# Side-chain substitutions in a minibinder against 8-oxo-dGTP diphosphatase

The binder covered a surface of strands, loops and one helix edge on the 8-oxo-dGTP diphosphatase of an Akkermansiaceae bacterium, where a group of isoleucines lay among polar and mostly basic side chains. The binder itself was a helical protein of 71 residues. All structures and binding outcomes described here were computational predictions, not measurements.

Target sequence: MLEVVCAVISDARGRILACRRGEGRHLGGLWEFPGGKVDAGESHSDALRRELQEELGIIVSVGNRLSAQVEWADGDVSIRLSAFHCKIIHGRAMALEHSEILWCDLSGLAALDWAEADLPILAEISGGFSGDPS

Starting binder: QEELSAEELLELMSEEEFDQWFEELYEITAEAYLEDEDAEPEEEQEYFEEYYKKNMPEEYELLLAYYEKLQ

Predicted complex (target, then binder):
Amino acid sequence: MLEVVCAVISDARGRILACRRGEGRHLGGLWEFPGGKVDAGESHSDALRRELQEELGIIVSVGNRLSAQVEWADGDVSIRLSAFHCKIIHGRAMALEHSEILWCDLSGLAALDWAEADLPILAEISGGFSGDPS
Amino acid sequence: QEELSAEELLELMSEEEFDQWFEELYEITAEAYLEDEDAEPEEEQEYFEEYYKKNMPEEYELLLAYYEKLQ
Repeated sequence: MLEVVCAVISDARGRILACRRGEGRHLGGLWEFPGGKVDAGESHSDALRRELQEELGIIVSVGNRLSAQVEWADGDVSIRLSAFHCKIIHGRAMALEHSEILWCDLSGLAALDWAEADLPILAEISGGFSGDPS
Repeated sequence: QEELSAEELLELMSEEEFDQWFEELYEITAEAYLEDEDAEPEEEQEYFEEYYKKNMPEEYELLLAYYEKLQ
């Protein structure tokens, strides 16, 4: 099982950070929640902190995991995507590895072209569940 | 205690304890930020860090120690 983590980063006004994949990447030009693979010996929280510092230049707190969890197989390899609520402790998000980043309210998020794996996460934050991590 | 450095206090906290502790600071500051009619959305992080520094100086020292630990 390959563990992949991503972050639902919200600001105090309830906007959420969306990140656009670079055109040269797999699924380039589509939007995603930022994150990456969990390294050997690394916790999910540590992976998120490392990935978000690398991709966006921010330090975050890692909150509750979302109920949505996406699994698929690619040949003999199973992949699991887990999402976590995050807040920025320090820094201003910058597109260091993405082609574009955008702070969106819910209608703005719905208007973007999302990578398929991120859709269940988007559905949960758009009111598919009434779970509030705070 | 008051005799422990911020770094020593941080070493006694689990990552989960730190995240929960920070969430409390965030919520206090977010309430003040949202009530401030002059606050701009694009200046949120600057507002939050200045608020911590001014109103929560001991907590701010712990945040600074955390930033240094991550380097």

Each step altered the baseline, meaning the best design up to that point, and was compared with it.

1. Glu46→Ala and Leu63→Arg replaced a salt-bridge partner of target Arg92 and a leucine that grazed target Ile89. Predicted affinity went sharply down. Ala46 made no lasting contact, Arg63 only grazed Ile89, and the binder's second helix lost some packing. Either the missing bridge or the added positive charge could have been responsible.

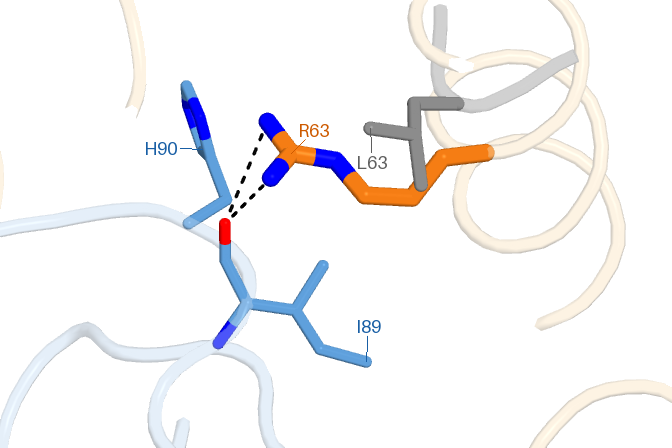
Leu63→Arg near target Ile89 and His90, with the old side chain gray, the new one orange and target residues blue. In every panel, a dashed line is a polar contact in that particular model; the text follows the consensus of the predictions, so the two can differ.

2. Phe22→Leu changed a ring that lay against target Ser61, Ile88 and Ile89. The predicted outcome was a loss of binding. Leucine reached target Arg49 but left Ile88, and binder Glu15 lost its salt bridge to Arg49, suggesting that the smaller side chain seated the helix less well.

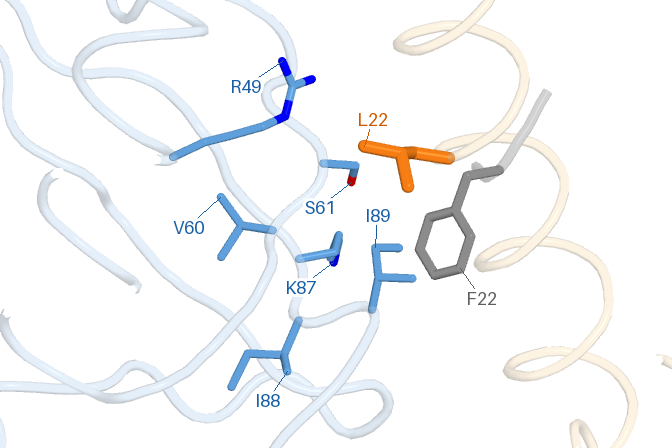
Phe22→Leu with target Arg49, Ser61, Ile88 and Ile89.

3. Phe22→His altered the same ring, while Glu46→Lys reversed the charge facing target Arg92. This binder was expected to bind less avidly than the baseline. His22 hydrogen-bonded to target Ser61 and touched Lys87 and Ile89, but not Ile88; Lys46 found no steady partner. The new bond apparently could not repay the lost packing and salt bridge.

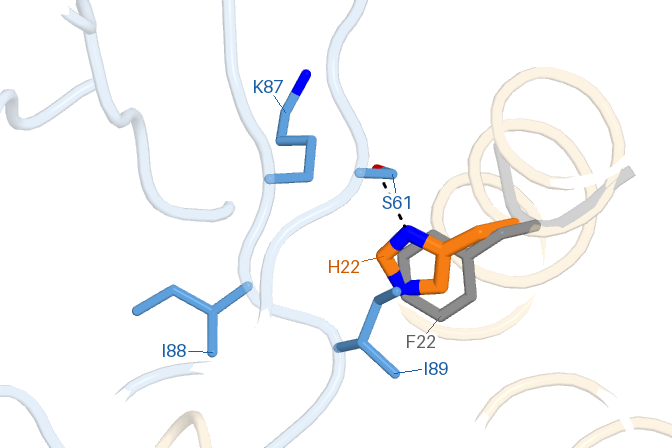
Phe22→His with target Ser61, Lys87, Ile88 and Ile89.

4. Leu34→Ile and Ala39→His changed residues that respectively rested on and brushed target Arg13. The variant was modelled as likely looser than the baseline. The new residues formed backbone hydrogen bonds to target Arg13 and Arg15, but binder Tyr33 lost its hold on Arg13, which may have outweighed them.

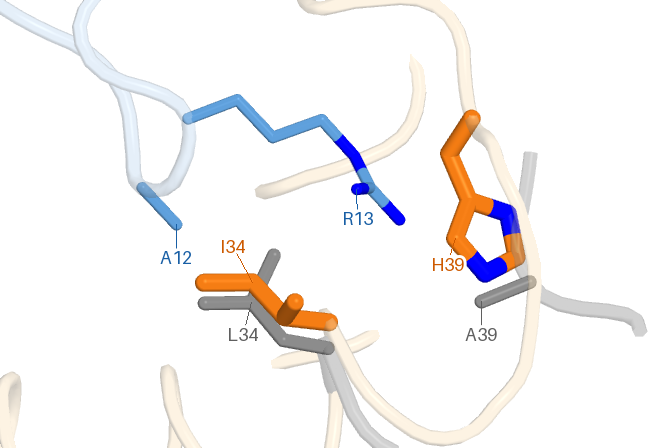
Leu34→Ile and Ala39→His with target Ala12 and Arg13.

5. Phe22→Gln and Phe48→Glu replaced the ring over target Ser61, Ile88 and Ile89 and another against target Ala12. Computed affinity fell steeply. The binder could not be placed reliably, so its new contacts were unknown. Making both hydrophobic positions polar plausibly removed packing that located it.

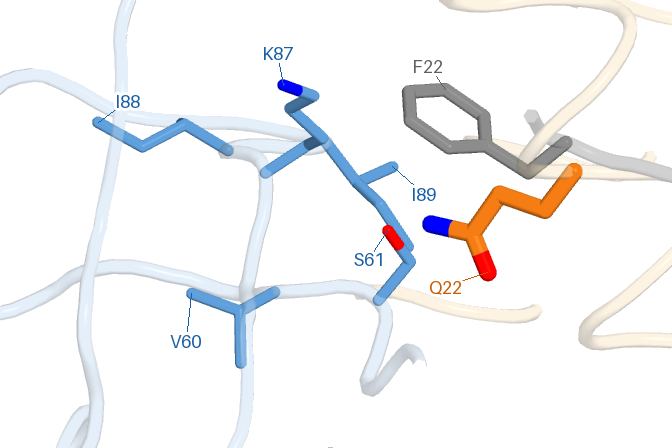
Phe22→Gln, superimposed on the baseline pose, with target Ser61, Ile88 and Ile89.

6. Glu15→Gln neutralized a residue that bridged to target Arg49 but lay near the like-charged Asp46, and Glu23→Leu replaced one that skimmed target Ser61 and Lys87. The predicted outcome was a gain in binding, and both were kept. Gln15 rested against Arg49 and Leu23 against Lys87. Relief of repulsion, added nonpolar packing or both may have helped.

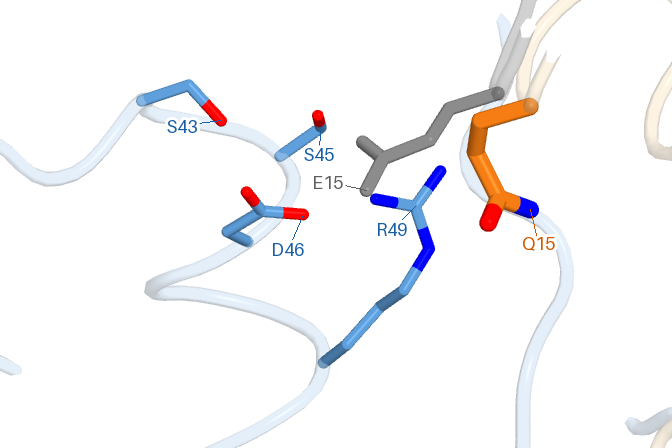
Glu15→Gln with target Asp46 and Arg49.

7. Tyr67→Ile, in the fourth helix, exchanged a ring lying on target Ile59 and His90. The resulting binder was expected to bind more avidly and became the baseline. Isoleucine kept the same partners, while binder Asp19 gained a hydrogen bond to target Ser61. The local contacts did not explain the improvement.

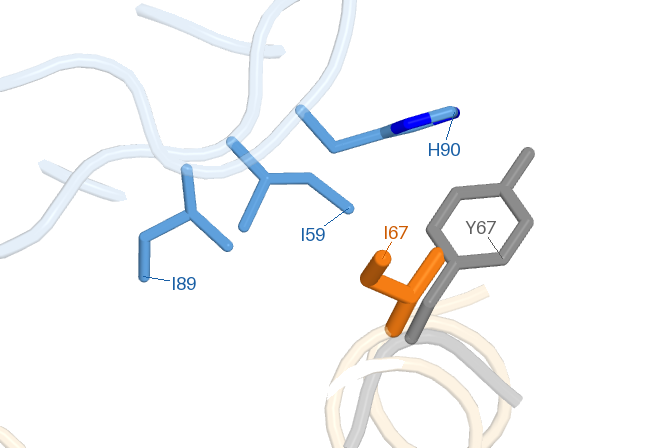
Tyr67→Ile with target Ile59, Ile89 and His90.

8. Glu49→Leu, in the third helix, replaced a carboxylate hydrogen-bonded to target His90 and the Gly91 backbone. The prediction was a looser complex than the baseline. Leucine made no stable contact, and binder Gln45 lost its bond to the backbone of target Ile89, suggesting that these polar interactions supported one another.

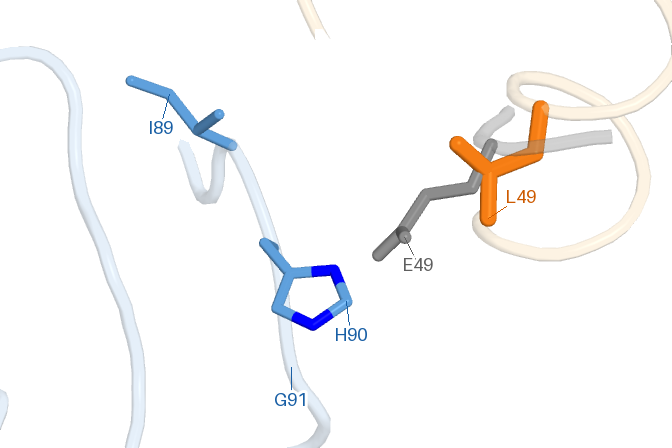
Glu49→Leu with target Ile89, His90 and Gly91.

9. Gln45→Phe replaced an amide that touched target Ile88 and bonded to the Ile89 backbone; Tyr66→Glu replaced a ring on target Ile59 and Ile89. Predicted affinity dropped far below the baseline. Phe45 lay instead on target His90, Gly91 and Arg92, while Glu66 held nothing steadily. Both the lost bond and the lost hydrophobic cover may have contributed.

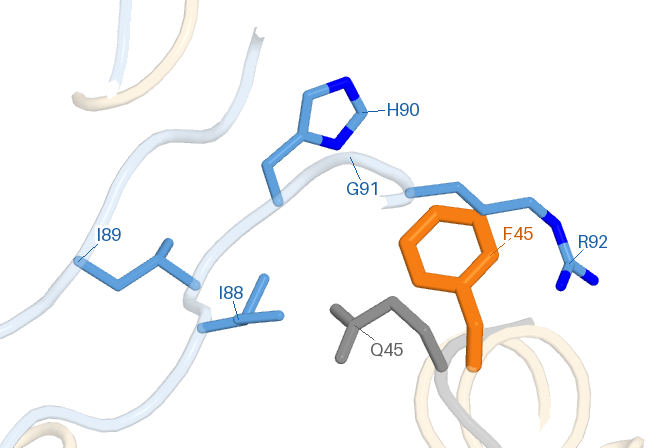
Gln45→Phe with target Ile88 through Arg92.

10. Gln45→Met changed only the amide that met target Ile88 and Ile89. The computed outcome was weaker binding. Methionine preserved the Ile88 packing but not the backbone hydrogen bond, and binder Glu49 lost its bond to target Gly91. Similar size was apparently no substitute for the polar group.

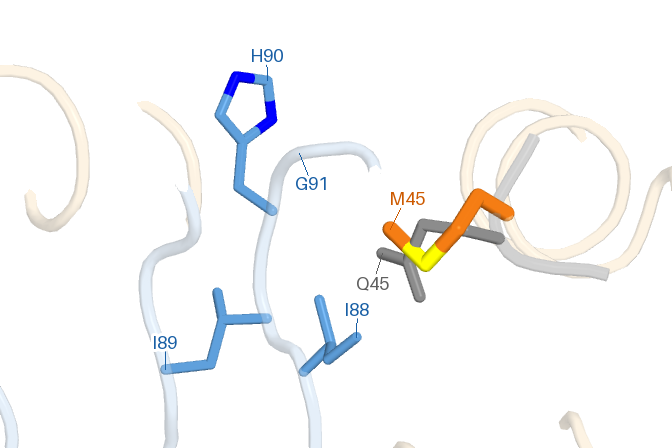
Gln45→Met with target Ile88 through Gly91.

11. Leu34→Glu and Leu63→Tyr altered marginal contacts, the first with target Ala12 and Arg13, the second with target Ile89. The binder was expected to bind far less avidly than the baseline. Tyr63 lay on Ile89 and bonded to its backbone, but Glu34 had no steady partner. Binder Asp19 and Tyr33 lost their hydrogen bonds, suggesting a wider disturbance.

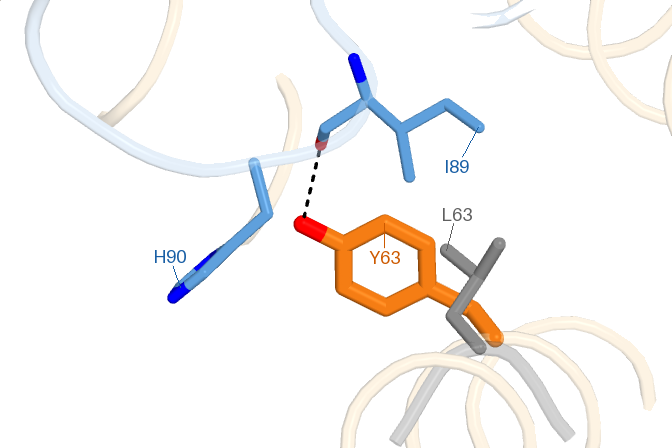
Leu63→Tyr with target Ile89 and His90.

12. Tyr33→Met replaced a ring that touched target Ala12 and hydrogen-bonded to Arg13; Glu44→Pro replaced a residue that lay against target Asp11 and bonded to the Ala12 backbone. The modelled complex was much looser than the baseline. Met33 merely rested on Arg13, and Pro44 scarcely reached the target. Losing both bonds probably weakened the grip on this target loop.

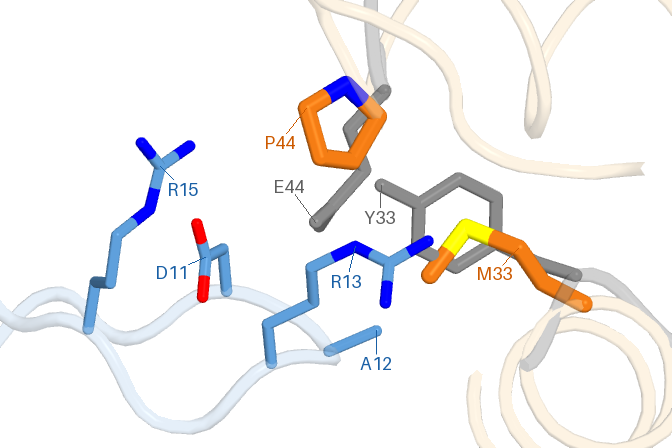
Tyr33→Met and Glu44→Pro with target Asp11, Ala12, Arg13 and Arg15.

13. Tyr26→Trp enlarged a ring that touched target Ala12 and Lys87 and bonded to the Ala12 backbone; Leu70→Val shortened a residue brushing target Gln53 and Ile59. Predicted affinity went up, and both were carried forward. Trp26 gave up the bond but extended its packing to target Asp11, while binder Val70 and Gln71 settled on Ile59. A closer fit at either site could account for the gain.

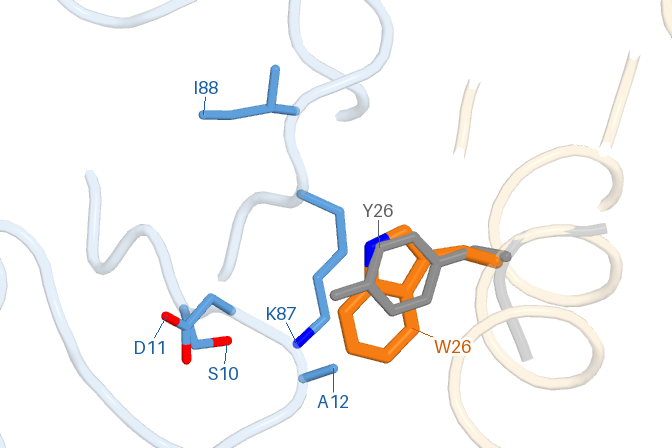
Tyr26→Trp with target Asp11, Ala12 and Lys87.

14. Pro41→Asp and Glu43→Gln changed loop residues that respectively lay on target Arg13 and grazed target Arg92. The predicted outcome was no real change in binding, so the baseline stood. Asp41 formed salt bridges with target Arg13 and Arg15, and Gln43 had no lasting contact. The cost of stripping water from the charges may have offset their pairing.

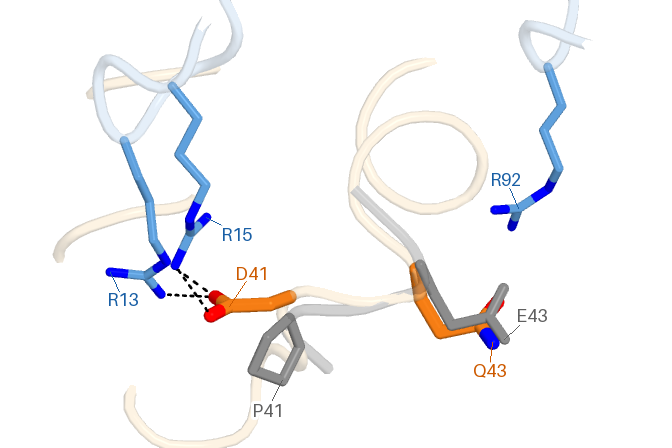
Pro41→Asp and Glu43→Gln with target Arg13, Arg15 and Arg92.

15. Phe22→Gln and Phe48→Leu replaced the ring on target Ser61, Ile88 and Ile89 and the ring on target Ala12. This binder was expected to bind much less avidly than the baseline. Gln22 retained only Ile89, and Leu48 lost steady contact. Although hydrophobic, leucine apparently lacked the necessary reach, but its share of the loss was not isolated.

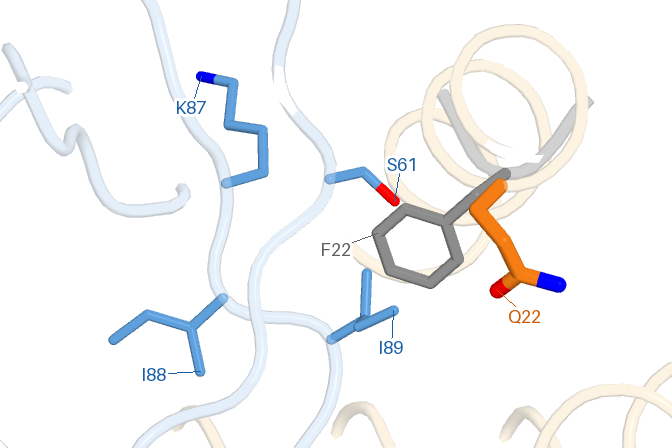
Phe22→Gln with target Ser61, Lys87, Ile88 and Ile89.

16. Gln45→Trp put an indole in place of the amide that met target Ile88 and the Ile89 backbone. The variant was predicted to be looser than the baseline. Trp45 lay on target His90 and Gly91, and binder Glu49 lost its bonds to both. The ring probably displaced this neighbor as well as forfeiting the Ile89 bond.

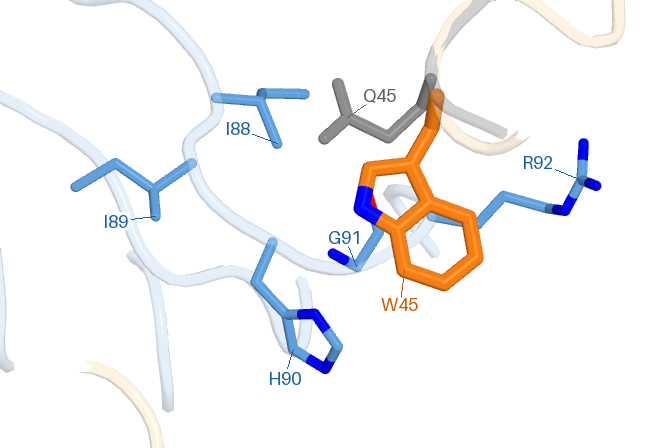
Gln45→Trp with target Ile88 through Arg92.

The best design emerged from step 13 and carried Glu15→Gln, Glu23→Leu, Tyr26→Trp, Tyr67→Ile and Leu70→Val. It was predicted to bind far better than the starting binder, with a confidently modelled interface.

Final binder: QEELSAEELLELMSQEEFDQWFLELWEITAEAYLEDEDAEPEEEQEYFEEYYKKNMPEEYELLLAYIEKVQ

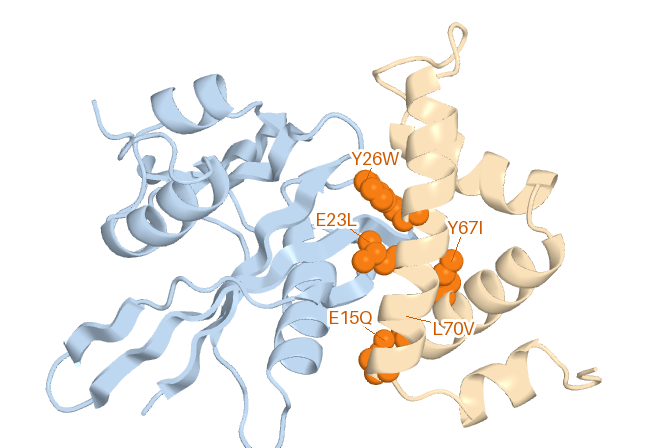
The final complex, with the target pale blue, the binder pale orange and the substituted side chains as orange spheres.

Overall, the predictions favored nonpolar packing bordered by specific hydrogen bonds. Binder position 22 did best with phenylalanine over target Ile88 and Ile89, while binder Tyr66, Ile67 and Val70 covered target Ile59. Polar side chains were preferred at binder Gln45, bonded to the target's Ile89 backbone, and Glu49, bonded to its His90 and Gly91. Evidence from paired substitutions, necessarily less specific, favored binder Trp26, Tyr33, Glu44 and Phe48 around target Ala12 and Arg13, together with Gln15, Leu23 and Glu46 facing target Arg49, Lys87 and Arg92, respectively. The predictions argued against smaller or polar residues at binder position 22 and hydrophobic ones at 45 or 49, and showed no benefit from extra salt bridges at position 41.